Engineer: The target is a DUF4864 domain-containing protein from Spiribacter: MPYARPLHGLMASVLLTTAAVASEPATPGPDLTAREVVDIQLQALSDNDSPTPDAGIEQVWAFAHPDNRSVTGPLPRFKRMLKGPGYGVLINHASAEIITLDEGRGRALYRVRVRDCDGGFYRFRWRLERASLDAGEAWMTTGVTPARDTGEQML

The starting minibinder is: MDELRTLKIKTKNGKLLEAFFYIYEEDDDGPYPIALVQIFDEDDDDFENLDDEDVKEVIDVIKSYPEVKEVSKEKLNNLFYDIKVRLR

In silico complex, binder last:
């Protein structure tokens, strides 16, 4: 299911539309909540190769806590992991639902339910912490559990 | 080919842990395969910090498998261990 919209074939419109500024990658920063960081990552993964190949995974990488990066990196290895077993269902998924499990003192935890393009449902736990970065404090992903289907976890 | 394998461990204190092995094929001249290991608490409501005793128990179980050649561990902060397993 493509996430991209056709951008603006209409002429004669004023060139000052806000749509001309959209689609730049998000960066960690103090203006994003933990919930928004999860939503950004899921939206990016749902259209993984727009505007460039693996742009979605690169957005997940951009929000990965430095300690997570030191374990899961370098980026090519991280891409292999996200495309592989346990995480591959996130790539170009059909829809996602975010449920808050905990939000507090610099730590946040979400349950994410993903429907893949084949109709399967998978659950993930998405953990974030505030980190001090060059641009200031930001919410960063510290871990995502691999996919669980309903048969493994609930039954 | 890259693989994901799972080991479920019940600690002496009754915690149910899952260790996920992300197994990478050779990409350099090193002794491969190598697994990146991540450990999670099975409780869906809590993504708890593992204490040093939990991690030690998991590593001891990992070392008991004959295909495991070497295990390295480094604690990065209160929330992260860098655990790598070299396989025969």
């Amino acid at each position: 299911m493509p996430y991209a919209r056709p951008l603006h074939g209409l002429m004669a419109s004023v060139l000052l539309t806000t749509a001309a500024v959209a689609s730049e990658p998000a960066t960690p920063g103090p203006d994003l909540t933990a919930r928004e960081v999860v939503d950004i990552q899921l939206q990016a993964l749902s259209d993984n190769d727009s505007p460039t190949p693996d742009a979605g995974i690169e957005q997940v990488w951009a929000f990965a806590h430095p300690d997570n990066r030191s374990v899961t990196g370098p980026l090519p290895r991280f891409k292999r992991m996200l495309k592989g077993p346990g995480y591959g269902v996130l790539i170009n998924h059909a829809s996602a639902e975010i449920i808050t499990l905990d939000e507090g003192r610099g730590r946040a935890l979400y349950r994410v339910r993903v429907r893949d393009c084949d109709g399967g449902f998978y659950r993930f736990r998405w953990r974030l912490e505030r980190a001090s970065l060059d641009a200031g404090e930001a919410w960063m992903t510290t871990g995502v559990t691999p996919a669980r289907d309903t048969g493994e976890q609930m039954l | 080919m890259d693989e994901l394998r799972t080991l479920k461990i019940k600690t002496k204190n009754g915690k149910l842990l899952e260790a996920f092995f992300y197994i990478y094929e050779e990409d350099d001249d090193g002794p491969y395969p190598i697994a990146l290991v991540q450990i999670f608490d099975e409780d869906d409501d809590d993504f708890e910090n593992l204490d040093d005793e939990d991690v030690k128990e998991v590593i001891d179980v990992i070392k008991s498998y004959p295909e495991v050649k070497e295990v390295s561990k480094e604690k990065l902060n209160n929330l992260f261990y860098d655990i790598k397993v070299r396989l025969r």

Analyst: All structures and binding effects discussed here are computed predictions, not measurements.

Engineer: What happens with aspartate in place of the binder's Tyr24, phenylalanine in place of Leu36 and asparagine in place of Leu79? Tyr24 rests against target Arg77 and Arg80, Leu36 against target Val71 and Thr72, and Leu79 against target Glu129.

Analyst: A large predicted loss, with no reliable binding pose. No single substitution can be blamed.

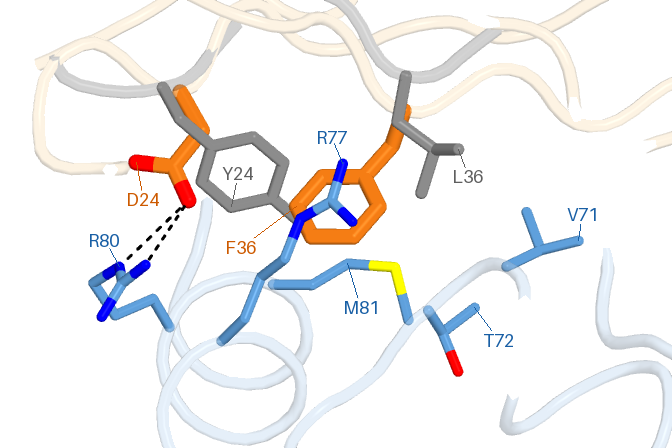
Phenylalanine at 36 and aspartate at 24 near target Val71, Arg77 and Arg80, with old side chains gray, new ones orange and target residues blue. Only one of the repeated predictions is pictured each time, with dashes for its possible hydrogen bonds; a bond that most other predictions lack is treated as absent in the text.

Engineer: And tyrosine in place of Glu18, which forms a salt bridge with target Arg148?

Analyst: It is predicted to be strongly deleterious, leaving the binder's placement uncertain. Tyrosine is uncharged, so the ion pair probably matters.

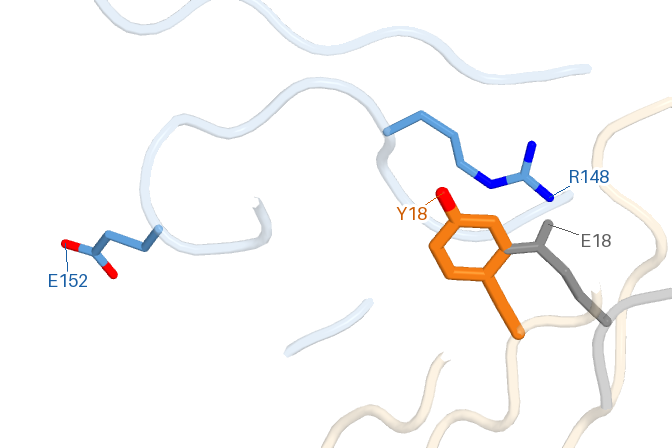
Tyrosine in place of Glu18, with target Arg148 and Glu152.

Engineer: What about methionine in place of Phe47, which lies against target Leu109 and Arg127?

Analyst: That is predicted to be neutral, so the parent sequence stays. Methionine touches target Asp102, Arg107, Ala108 and Leu109, and its backbone hydrogen-bonds to Arg107. An aromatic ring seems optional here.

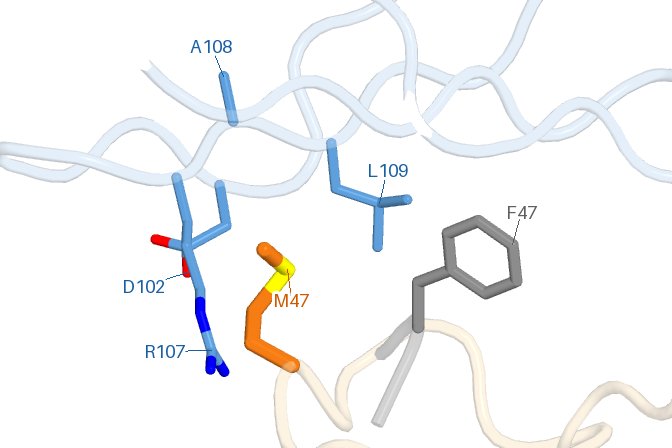
Methionine in place of Phe47, superimposed, with target Asp102, Arg107 and Leu109.

Engineer: Asp43 makes a backbone hydrogen bond to target Arg125. How does glutamate fare in its place?

Analyst: It is predicted to be tolerated, but is not kept. Glu43 has no lasting target contact, suggesting that bond is dispensable.

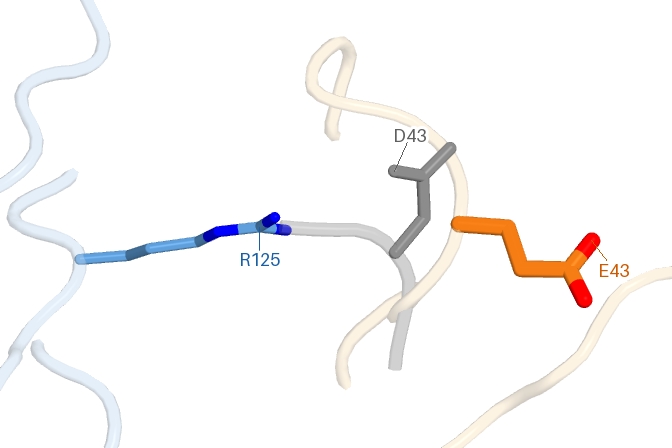
Glutamate in place of Asp43, with target Arg125.

Engineer: Take glutamine in place of Asn77 and proline in place of Phe80. Asn77 hydrogen-bonds to target Asp67, and Phe80 contacts target Asp67, Asn68 and Thr142.

Analyst: A predicted gain, and this variant becomes the parent sequence. Gln77 only grazes target Asp67, and Pro80 target Arg127. The binder shifts, bringing its Phe20 onto target Thr145 and its Tyr22 onto target Pro85. That reseating may explain the gain, though neither substitution is isolated.

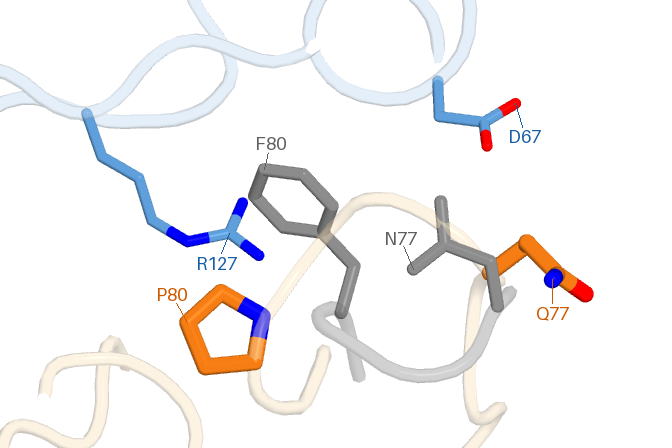
Glutamine at 77 and proline at 80, superimposed, with target Asp67 and Arg127.

Engineer: What of histidine in place of Asp2 and leucine in place of Asp44? The aspartates pair with target Arg80 and Arg125, respectively.

Analyst: Together they are predicted to be severely damaging, and no dependable pose emerges. Losing both salt bridges is a plausible cause.

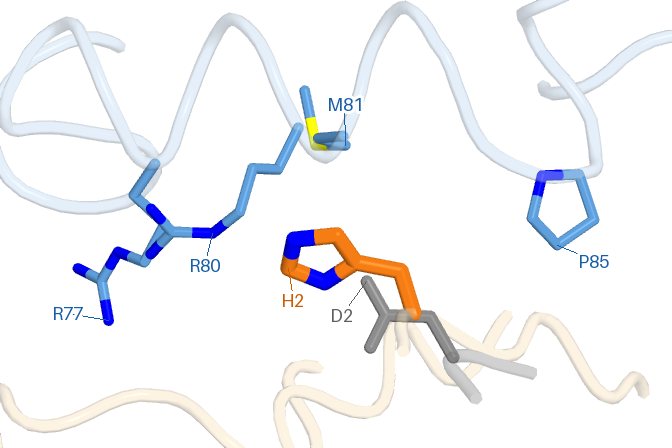
Histidine in place of Asp2, with target Arg80 and Pro85.

Engineer: Suppose we put leucine in place of Tyr24, which leans on target Arg77 and Arg80.

Analyst: The substitution is predicted to be deleterious. Leucine retains only the Arg77 contact, perhaps because it lacks the reach to cover both arginines.

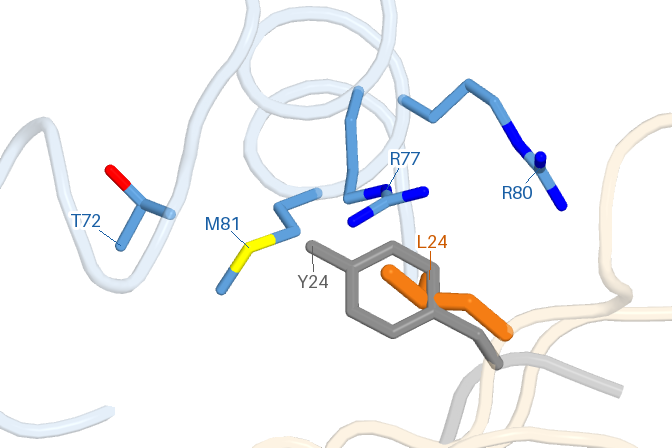
Leucine in place of Tyr24, with target Arg77 and Arg80.

Engineer: And tyrosine in place of Leu36, a strand residue now touching target Val71?

Analyst: This is predicted to be beneficial and joins the parent sequence. Tyrosine covers target Val71, Thr72 and Met81 and hydrogen-bonds to target Asn68. A ring with a polar tip plausibly suits this partly nonpolar helical surface.

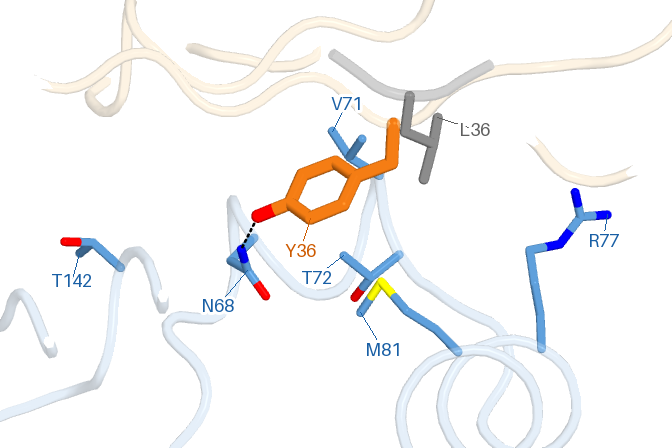
Tyrosine in place of Leu36, with target Asn68, Val71, Thr72 and Met81.

Engineer: What about asparagine in place of Leu79 alone? That loop leucine now just brushes target Glu129.

Analyst: The predicted loss is large, with no trustworthy pose. So faint a contact does not explain it; leucine may support the binder's own structure.

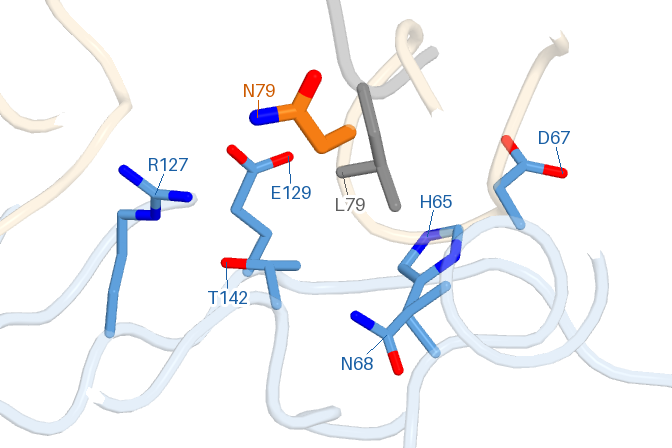
Asparagine in place of Leu79, superimposed, with target Arg127 and Glu129.

Engineer: How about lysine in place of Tyr81, a strand residue with no persistent target contact?

Analyst: It is predicted to be highly damaging. Lysine makes no stable contact either, but binder Glu18 loses a salt bridge to target Arg125, among other rearrangements. The effect seems indirect, possibly through the binder's internal packing.

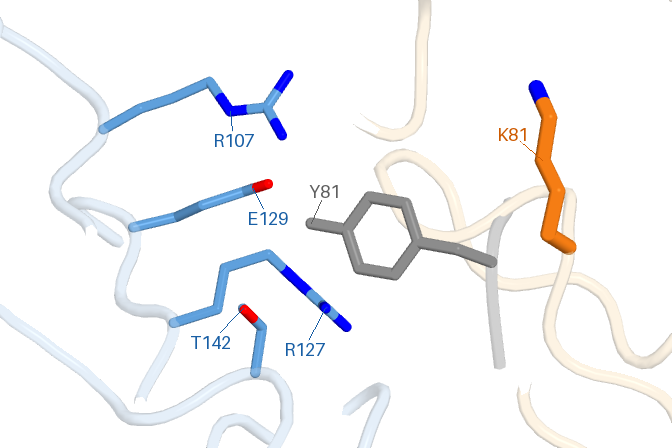
Lysine in place of Tyr81, with target Arg107, Arg127 and Glu129.

Engineer: Consider methionine in place of Tyr24, phenylalanine in place of Asp41 and glutamate in place of Lys84. Tyr24 contacts target Arg77, Arg80 and Met81 and hydrogen-bonds to Arg77's backbone. Asp41's backbone bonds to target Arg125, and Lys84 touches target Val71.

Analyst: The combination is predicted to be advantageous and is carried forward. Met24 keeps the packing without the hydrogen bond, Phe41 keeps the backbone bond, and Glu84 forms a salt bridge with target Arg77. That charge reversal suits an arginine neighbor, but the credit cannot be divided.

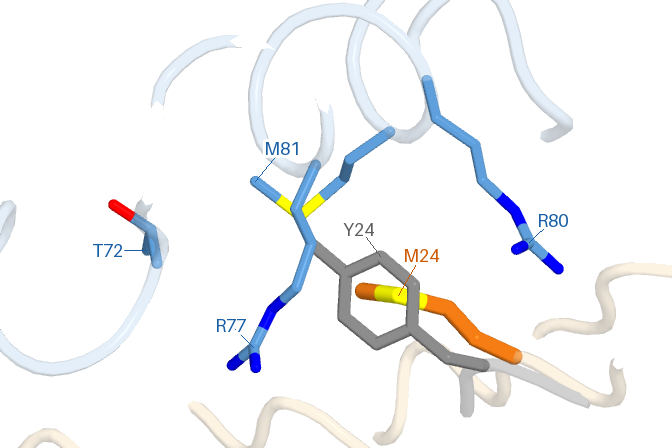
Methionine in place of Tyr24, with target Arg77, Arg80 and Met81.

Engineer: What follows from phenylalanine in place of Tyr22, leucine in place of Tyr32 and glutamine in place of Ile34? Tyr22 sits against target Met81, Pro85 and Tyr87. Tyr32 skims target Arg77, and Ile34 presses against it.

Analyst: A large predicted loss, without a settled pose. Polar glutamine might weaken packing along the arginine, but any of these substitutions could be responsible.

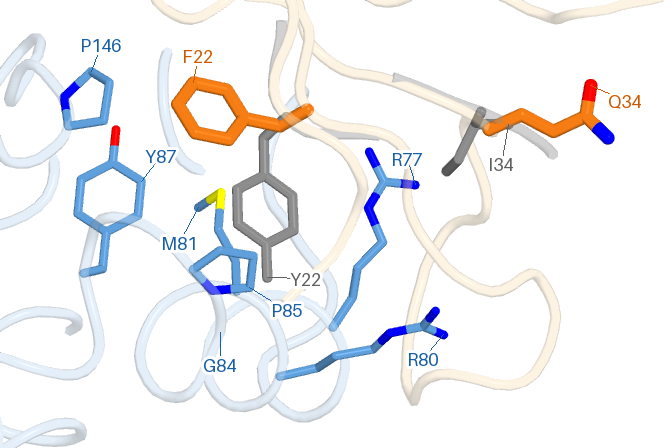
Phenylalanine at 22 and glutamine at 34, superimposed, with target Arg77, Met81 and Tyr87.

Engineer: And tryptophan in place of Phe40, whose ring lies on target Arg125, Arg127, Gly143, Val144 and Thr145?

Analyst: Tryptophan is predicted to be beneficial and enters the parent sequence. It touches the same residues, so its broader ring probably covers these strands more fully. Elsewhere, binder Asn78 gains a hydrogen bond to target Glu129, while binder Tyr36 loses its bond to target Asn68.

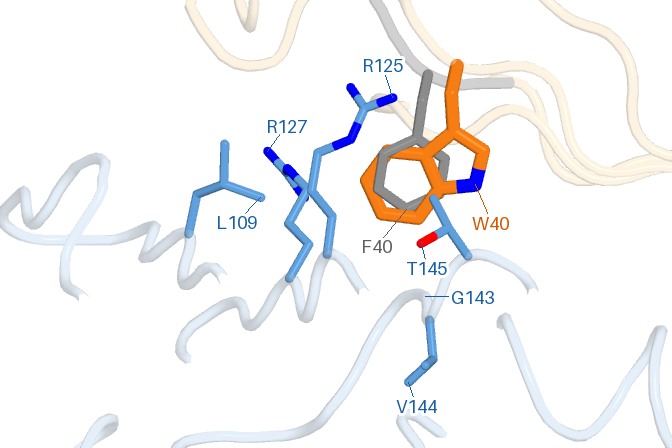
Tryptophan in place of Phe40, with target Arg125, Arg127 and Val144.

Engineer: What about isoleucine in place of Tyr36, which covers target Val71, Thr72 and Met81?

Analyst: The change is predicted to be neutral, and tyrosine stays. Isoleucine reaches only Met81, but binder Tyr22 gains a hydrogen bond to the backbone of target Arg80, which may compensate.

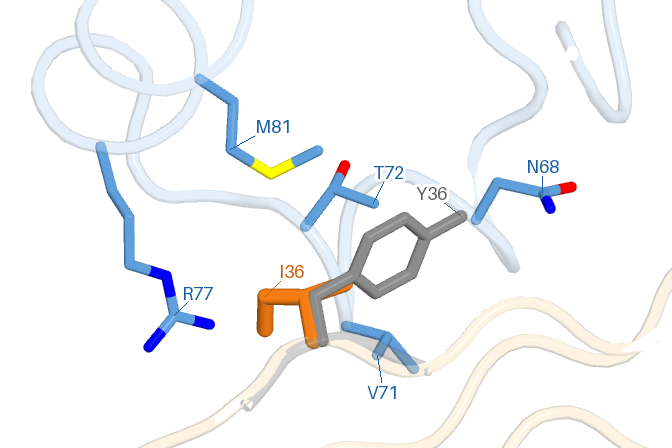
Isoleucine in place of Tyr36, with target Val71, Thr72 and Met81.

Engineer: Take isoleucine in place of Phe20, glutamine in place of Asp44 and methionine in place of Asp82. Phe20 rests on target Thr145 and Pro146. Asp44 touches target Leu101 and pairs with target Arg111 and Arg125. Asp82 hydrogen-bonds to target Asn68 and touches target Val71.

Analyst: This variant is predicted to be strongly deleterious. The binder adopts a different pose, with Ile20 off the target, Gln44 grazing target Arg80 and Met82 on target Pro146. The original side chains may jointly fix its orientation.

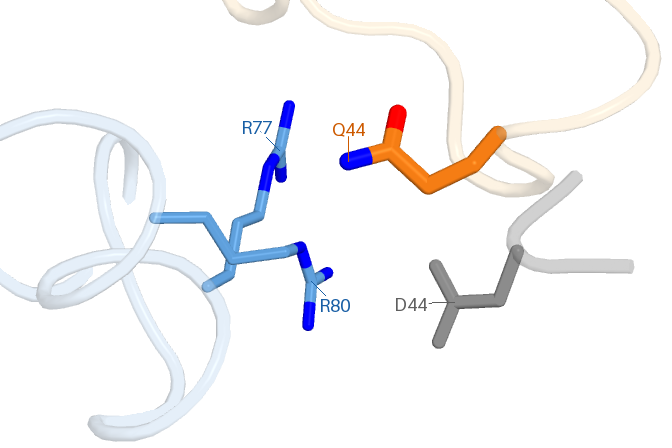
Glutamine in place of Asp44, superimposed, with target Arg77 and Arg80.

Engineer: And glutamate in place of Asp44, serine in place of Asn78 and leucine in place of Asp82? The aspartates have those same contacts, and Asn78 hydrogen-bonds to target Glu129.

Analyst: A large predicted loss, with no convincing pose. Glutamate preserves the charge, so its extra length or the other substitutions may be responsible.

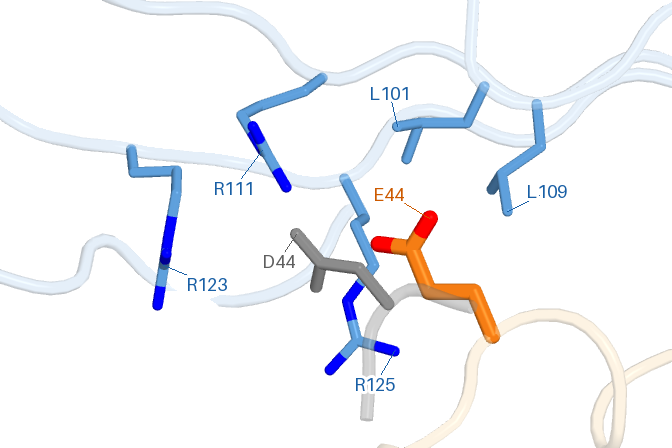
Glutamate in place of Asp44, superimposed, with target Arg111 and Arg125.

Engineer: Which design is best overall?

Analyst: The parent sequence with Met24, Tyr36, Trp40, Phe41, Gln77, Pro80 and Glu84, a large predicted gain over the start with a confidently modelled interface: MDELRTLKIKTKNGKLLEAFFYIMEEDDDGPYPIAYVQIWFEDDDDFENLDDEDVKEVIDVIKSYPEVKEVSKEKLQNLPYDIEVRLR

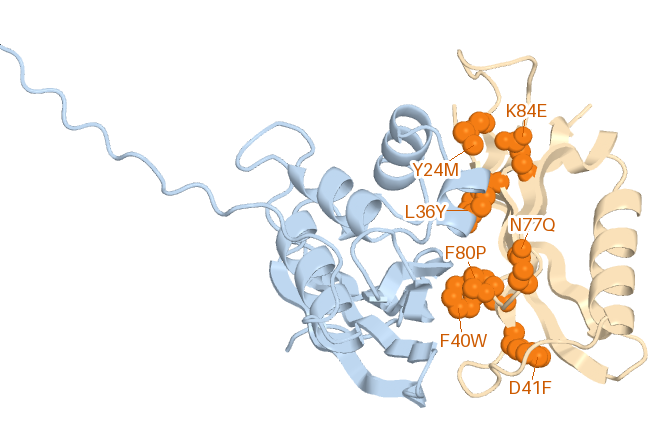
The final complex, target pale blue and binder pale orange, with side chains that differ from the start as orange spheres.

Engineer: What does this target want from a binder?

Analyst: The predictions favor nonpolar packing flanked by acids that meet its arginines. On the binder, that means tryptophan at 40 over target Arg125, Arg127 and Val144, and aromatics at 20 and 22 near target Pro146 and Pro85. Position 24 suits a side chain spanning target Arg77 and Arg80, such as tyrosine or methionine. Position 36 takes tyrosine or, in the later design, isoleucine against target Met81, and 47 accepts phenylalanine or methionine.

Binder Glu18 pairs with target Arg148. Binder Asp2, Asp44 and Glu84 also meet arginines, though their value is inferred only from combined substitutions. The predictions argue against tyrosine at 18, leucine at 24, asparagine at 79 and lysine at 81; the last two show that a residue with little target contact can still matter.